# An antibody Fv against a bacterial KTSC domain

An arginine near the C-terminus of the target, a bacterial KTSC domain-containing protein, lay where the two chains of an antibody Fv met. All structures and binding outcomes described here were computed, and none came from an assay.

Target sequence: MKRRPVSSSSLASVGYDEPTSTLEIEFTSGSVYQYFDVPAEVYSDLMSASCLGRFFSRRVRGRYRYLPL

Starting Fv: VH: QVQLQQSGPGLVKPSQTLSLTCGISGDSISRKRVVWNWLRQSPSRGLEWLGRTLYYKGWKNDYAVSMKSRITINPDTSRNQFSLQLNSVTPEDTAVYYCARIVVGSSKDYVDGFDVWGRGTLVTVSS VL: QSVLTQPPSASGTPGQRVTISCSGSSSNIEQTQVNWYQQVPGKPPKLLIYYNDKRPSGVSDRFSGSKSGTSASLAISGLQSEDEADYYCEAWDESLRAYVFGGGTKLTVL

Modelled complex:
């Protein structure tokens, strides 16, 4: 999947693959994580959030299975 | 059923290279969302993760920081296996070595831990 | 020594409930999920609990897991003699970029 650059102090880019419900996040540290079983509305809300880092911390981190890449 | 079959010598002399192979049956090394790992266990160090290989935009290898200077893990898609090479061994490298798999994903049948292990290979490093 | 801290031993009598703790940090347990393994002498570890509290197929519901903050716990209810084994916790550590393990807990059934 392809990621889009975002404006955030902690997230560098975000991608989403709807057929597999997979969210992929590159952090400003350079680490990349895949998150599984993420509903499309969570991705849409993340990309529309006023603060992507806060949204990630409150709505994504610890709520979905993941693979550190 | 998925099985991991380990092979390699059980005795290695100091300063030489430890080489082990993990054969995979019932699964494919190239399967997406699967991580192939090497670990070891000794009385003094307990369970230690050594490194992994996975496919993400090409083969990617990650190694424990303590091992990076001496370790190589190689996937071999044609033989459906992956190998461990540990250079410049010392008696502190004496341990039971394991290969193990992690399967990640969206299925409720997936487990996100080391769900399949090889039987282990005792490697003794001794003169 | 080990990145995750477990008591070196635990004991109980048949029928009792025993808990085994696992203490980590903000770089591992707090941000990730905890797995537990059972190891009988002479055999490889066996996945017992994954993703904090989930059991693989074939694992008795006498085994349960939990996580709070930087700590995790394995509970074994209705203790049986075959539960006598070593138990290990495991998590991903983002600072080390590694899977890290506890030192193990030897469970004795009295």
């Amino acid at each position: 999947m392809k990621r889009r650059p975002v404006s955030s102090s902690s997230l560098a880019s975000v991608g989403y693959d709807e057929p597999t419900s997979t969210l992929e996040i590159e952090f400003t540290s350079g680490s990349v994580y895949q998150y599984f079983d993420v509903p499309a509305e969570v991705y849409s809300d993340l990309m529309s959030a006023s603060c992507l880092g806060r949204f990630f911390s409150r709505r994504v981190r610890g709520r979905y299975r993941y693979l550190p890449l | 059923q998925v099985q991991l079959q380990q092979s390699g010598p059980g005795l290695v002399k100091p300063s030489q290279t430890l080489s082990l192979t993990c054969g995979i049956s019932g699964d494919s090394i190239s399967r997406k969302r699967v991580v192939w790992n090497w670990l070891r266990q000794s009385p003094s160090r307990g369970l230690e993760w050594l490194g992994r290989t996975l496919y993400y935009k090409g083969w990617k290898n990650d190694y424990a920081v303590s091992m990076k200077s001496r370790i190589t893990i190689n996937p071999d898609t044609s033989r459906n296996q992956f190998s461990l090479q540990l250079n410049s061994v010392t008696p502190e490298d004496t341990a039971v070595y394991y290969c193990a798999r992690i399967v990640v994903g969206s299925s409720k049948d997936y487990v996100d831990g080391f769900d399949v292990w090889g039987r282990g290979t005792l490697v003794t490093v001794s003169s | 020594q080990s990145v995750l801290t477990q008591p070196p031993s635990a004991s109980g009598t048949p029928g009792q409930r025993v808990t085994i703790s696992c203490s980590g940090s903000s770089s591992n347990i707090e941000q990730t999920q905890v797995n537990w393994y059972q190891q009988v002498p002479g055999k490889p570890p066996k996945l017992l609990i994954y993703y904090n509290d989930k059991r693989p197929s074939g694992v008795s519901d006498r085994f349960s897991g939990s996580k709070s903050g930087t700590s995790a716990s394995l509970a074994i209810s209705g203790l049986q003699s075959e539960d006598e084994a070593d138990y290990y916790c495991e998590a991903w550590d983002e600072s080390l970029r590694a899977y890290v393990f506890g030192g193990g807990t030897k469970l004795t059934v009295l």

Numbering is sequential along each chain. Binder residues carry the prefix VH or VL, and all others belong to the target.

That arginine, R65, formed a salt bridge with VH D112 and lay against VL Y51. VH V104 covered F36 and L67, while VL W92 met Y33 and P68. Each mutant was made from the current lead, initially this Fv, and compared with it.

## The surroundings of R65 and the target's N-terminus

The mutant combining VH L54P/G105R/S106P with VL Y50L was predicted to bind far worse than the starting Fv. The original residues, in CDR-H2, CDR-H3 and the VL framework, had only grazed the target. The mutant could not be placed reliably, so contacts offered no explanation, although the prolines may have distorted their loops.

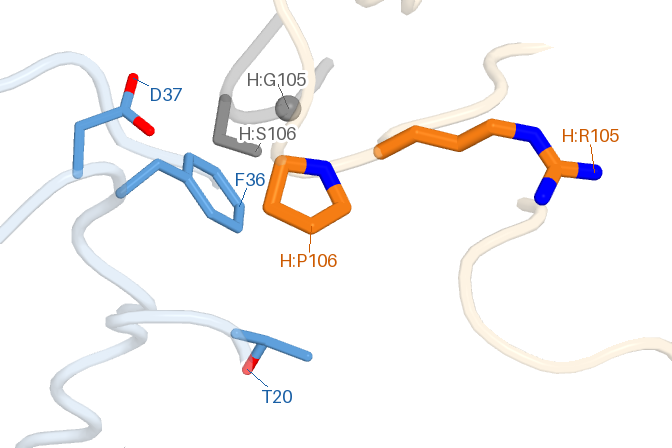
VH S106P/G105R near T20, F36 and D37, with old side chains gray, new ones orange and target residues blue. Only one of the repeated predictions is pictured each time, with dashes for its possible hydrogen bonds; the description keeps to bonds found in a majority of the models.

VL Q33I/Y51L was a poorer predicted binder. In CDR-L1, isoleucine kept the contact with Y66. In CDR-L2, leucine still met R65 but lost the tyrosine's packing and backbone hydrogen bond with Y64. A flat ring may suit this spot better, though neither edit was isolated.

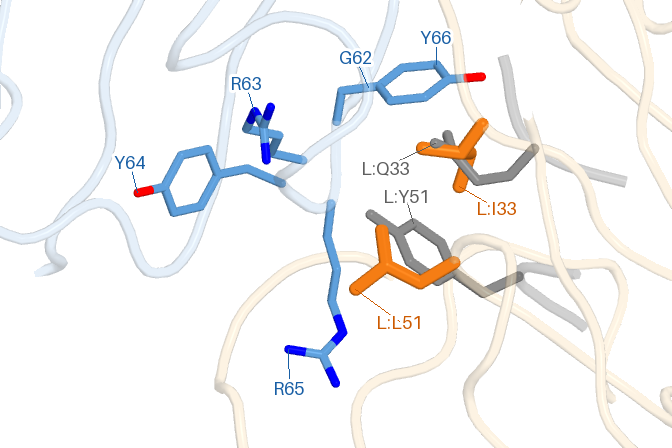
VL Q33I/Y51L beside target residues G62 to Y66.

VH K57E with VL Y51F was predicted to bind better and became the current lead. The CDR-H2 lysine had sat near the like-charged R3, whereas glutamate hydrogen-bonded to the M1 backbone, and neighbouring VH Y56 gained bonds to M1 and Q34. Phenylalanine kept its ring against Y64 and R65 without the hydrogen bond. Relief of repulsion was a plausible cause, but the edits were not separated.

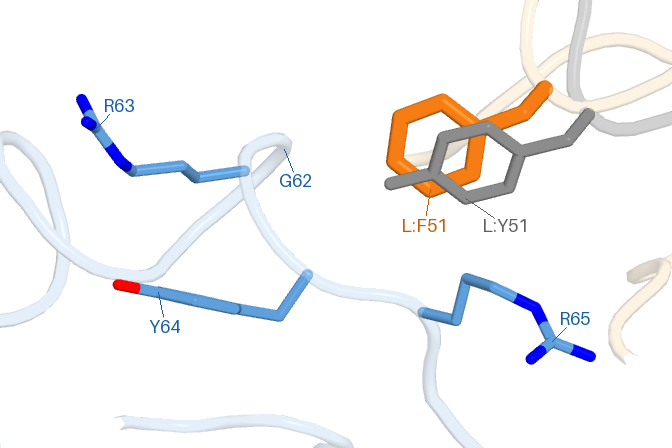
VL Y51F beside G62, R63, Y64 and R65.

## Y33 and the C-terminal segment

VL R97F gave a better predicted binder and was carried forward. This CDR-L3 arginine had bonded to the L69 backbone, while phenylalanine lay against Y33 and P68, whose rings probably favoured an aromatic partner. VH L54 also closed onto L67, VL E94 traded its bonds to S31 and Y33 for a salt bridge with R61, and VL Q33 drew away from Y66.

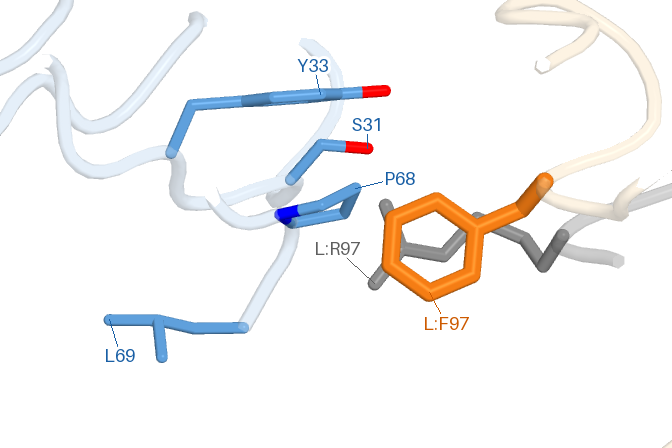
VL R97F among S31, Y33, P68 and L69.

VH L54F with VL F97L was less likely to bind, by the model. The larger CDR-H2 residue reached L69 as well as L67, but the CDR-L3 leucine only brushed S31 and Y33. Losing the ring against Y33 and P68 may have outweighed any gain.

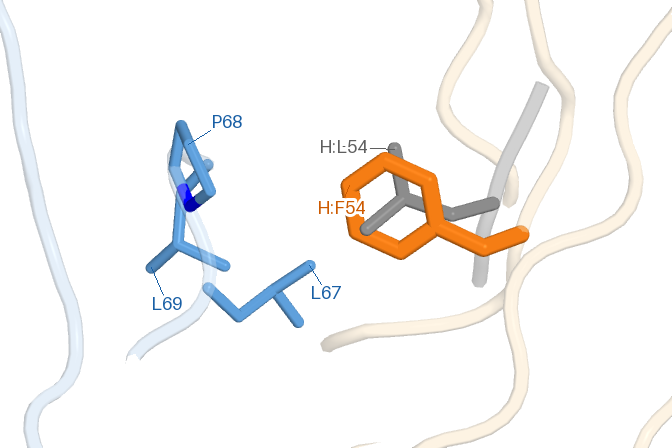
VH L54F beside L67, P68 and L69.

VH S107D with VL F97I was predicted to bind worse. Despite its charge, the CDR-H3 aspartate made no salt bridge with R65, skimming it as serine had. Isoleucine left Y33 and P68, suggesting that hydrophobicity alone was not enough there.

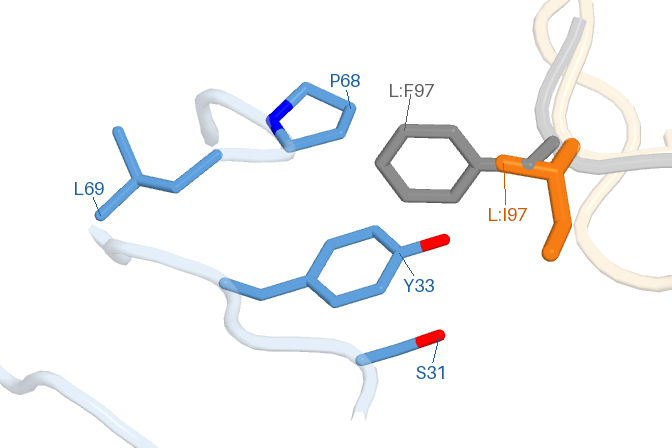
VL F97I among S31, Y33, P68 and L69.

Pairing VH V35M with VL Y50V produced a poorer predicted binder. Methionine in CDR-H1 made fuller contact with L67, while the framework valine lost the tyrosine's faint contact with R65. The VH S106 backbone gained a bond to R65, so the contacts did not readily explain the decline.

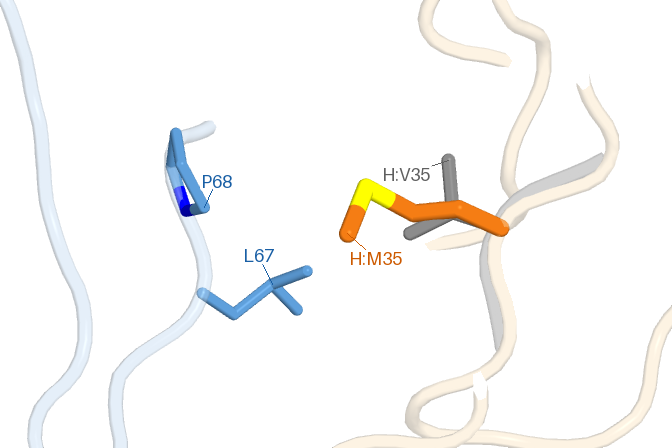
VH V35M beside L67 and P68.

VH R52W/G105S was predicted to bind far worse. Tryptophan in CDR-H2 rested on L69 but gave up the arginine's hydrogen bond to the P68 backbone, and VH L54 slipped from L67. Serine kept the glycine's backbone bond to R65, making the tryptophan the likelier, though unproven, cause.

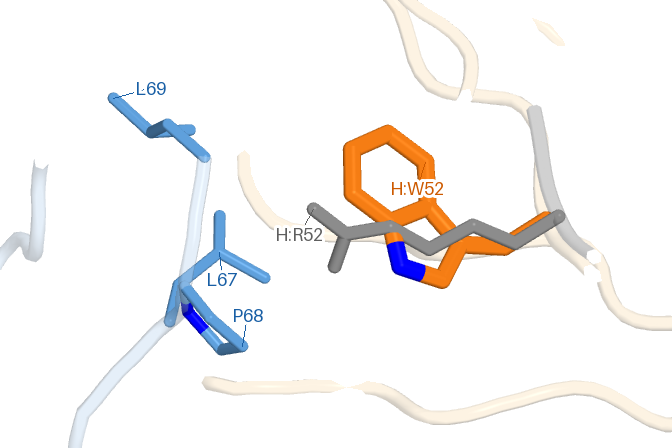
VH R52W beside L67, P68 and L69.

VL F97N was a poorer predicted binder than the current lead. The small, polar asparagine only grazed S31 and Y33 and no longer covered P68. As a single edit, it gave direct support for a ring at this position.

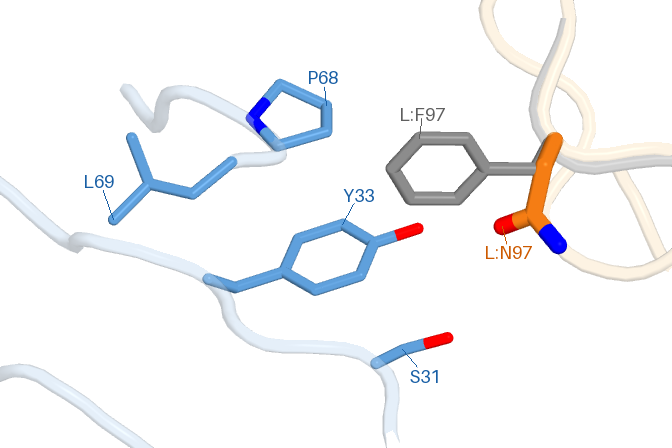
VL F97N among S31, Y33, P68 and L69.

## The stretch from R61 to Y66

VL T32R made binding less likely, by the model. The CDR-L1 arginine retained contact with Y66 and extended to Y33, but adjacent VL Q33 lost its hydrogen bond to the G62 backbone. The extra bulk may have shifted the loop.

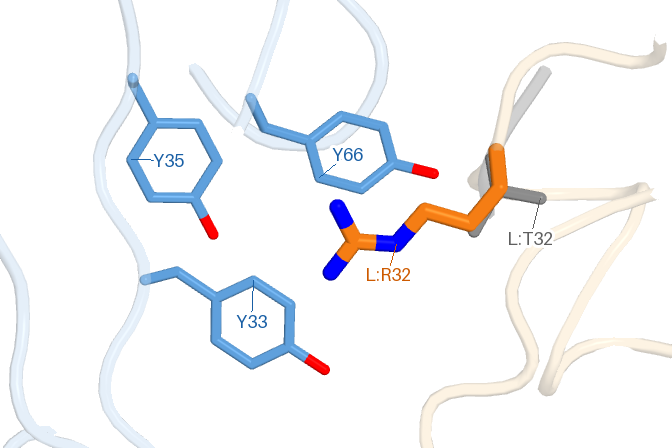
VL T32R near Y33, Y35 and Y66.

VL Q33L left predicted binding about the same and was not kept. Leucine exchanged the glutamine's bond to G62 for nonpolar contact with Y66, apparently an even trade.

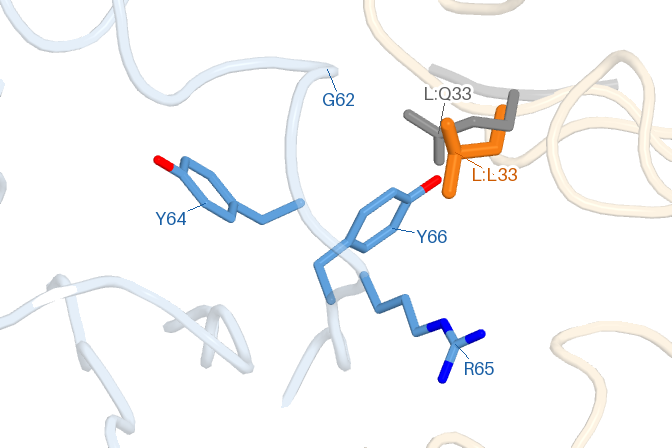
VL Q33L near G62, Y64, R65 and Y66.

VL Y50F was predicted to bind about as well as the current lead, which stayed in place. Either ring made only glancing contact with R65, so the hydroxyl seemed dispensable. A new contact between VH K60 and L69 brought no evident benefit.

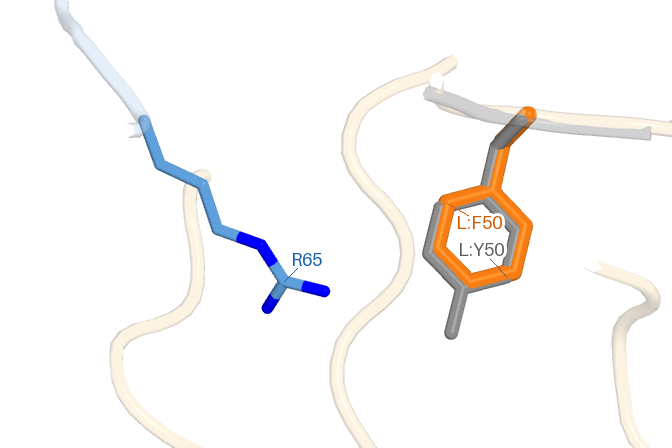
VL Y50F beside R65.

VH V111P/D115A with VL Q31G/F51Y was a better predicted binder, and all four edits were carried forward. Glycine in CDR-L1 gave up the glutamine's contacts with R61 for a backbone-to-backbone hydrogen bond with G62. The restored tyrosine lay against R65, as phenylalanine had. The backbones of VL S26 and VH S107 gained bonds to R61 and R65, respectively, and VH K60 reached L69. Neither edited CDR-H3 position had lasting contact with the target before or after, so any effect there was presumably on loop shape. No single edit could be credited.

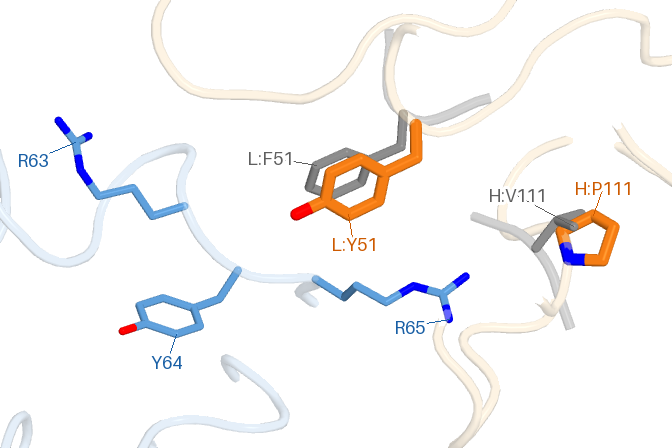
VL F51Y and VH V111P with R63, Y64 and R65.

## The loops around R65, L67 and P68

VH V35L/S106T with VL Q33G/F97N was predicted to bind worse. Leucine settled against L67 and threonine brushed D37, but VH L54 and VH K60 lost their packing. Glycine gave up the G62 bond and most of the Y66 contact. Asparagine again failed to cover Y33 and P68 and, given its result alone, probably contributed.

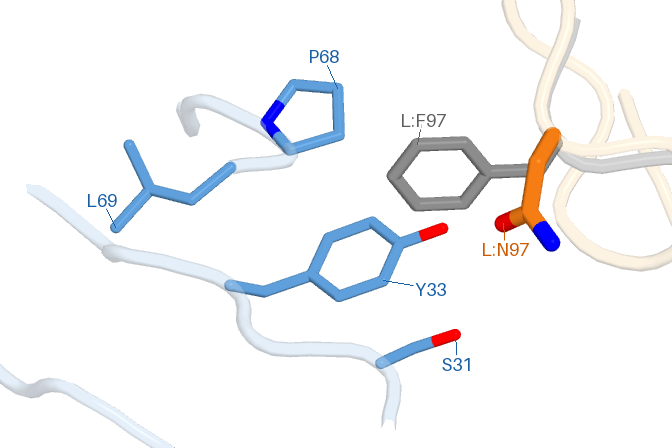
VL F97N with S31, Y33, P68 and L69.

VH K108R was about as likely to bind, by the model, and was not adopted. The CDR-H3 lysine had only skimmed R65, and arginine made no persistent contact. The VH S107 backbone bond to R65 disappeared at little apparent cost.

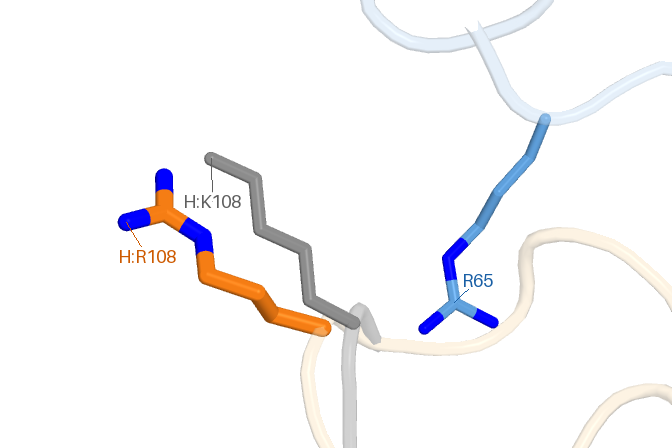
VH K108R with R65.

VH R52V was a poorer predicted binder. Short, nonpolar valine could not replace the arginine's hydrogen bond to the P68 backbone, and contacts from VH K60, VH S107 and VL Q33 were also lost. Together with the tryptophan mutant, this suggested that the arginine helped position the target's C-terminus.

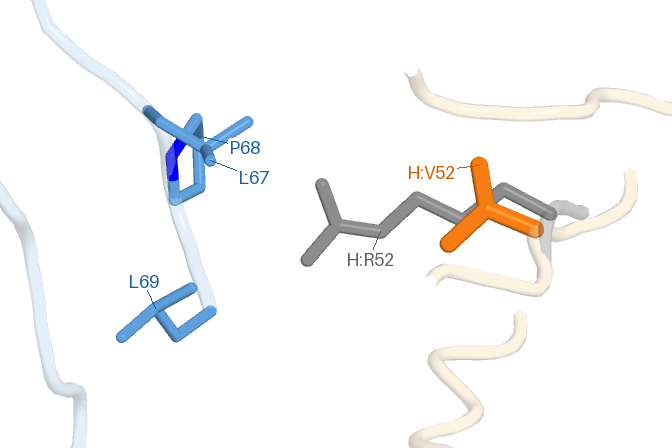
VH R52V with L67, P68 and L69.

## The interface as a whole

The best design carried VH K57E/V111P/D115A and VL Q31G/R97F. It was predicted to bind far better than the starting Fv, with a confidently modelled interface.

Final Fv: VH: QVQLQQSGPGLVKPSQTLSLTCGISGDSISRKRVVWNWLRQSPSRGLEWLGRTLYYEGWKNDYAVSMKSRITINPDTSRNQFSLQLNSVTPEDTAVYYCARIVVGSSKDYPDGFAVWGRGTLVTVSS VL: QSVLTQPPSASGTPGQRVTISCSGSSSNIEGTQVNWYQQVPGKPPKLLIYYNDKRPSGVSDRFSGSKSGTSASLAISGLQSEDEADYYCEAWDESLFAYVFGGGTKLTVL

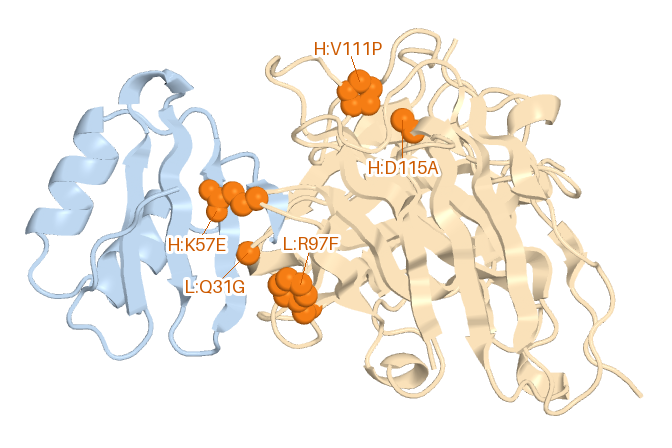
The final complex, with the target pale blue, the binder pale orange and side chains that differ from the start as orange spheres.

The predictions favoured a binder that covered the target's exposed rings while hydrogen-bonding to its backbone. The clearest preferences, each supported by single edits, were an aromatic ring at VL 97 against Y33 and P68, and arginine at VH 52 reaching the P68 backbone. Combined edits gave weaker support to glutamate at VH 57 near the N-terminus, glycine at VL 31 beside G62, and tyrosine or phenylalanine at VL 51 against R65.

Other contacts in the modelled interface came from positions that were never varied. VH V104 and VL W92 supplied hydrophobic cover for Y33, F36 and Y66 to P68, and VH Y56 bonded to M1, E24 and Q34. Acidic side chains met the target's arginines, VH D112 at R65 and VL E30 and VL E94 at R61.

The predictions disfavoured aliphatic or small polar residues at VL 97, replacement of VH R52, arginine at VL 32 and, less certainly, a positive charge near R3. Larger side chains that added packing brought no predicted gain in mutants that also lost a bond to the target's backbone or the ring against Y33 and P68.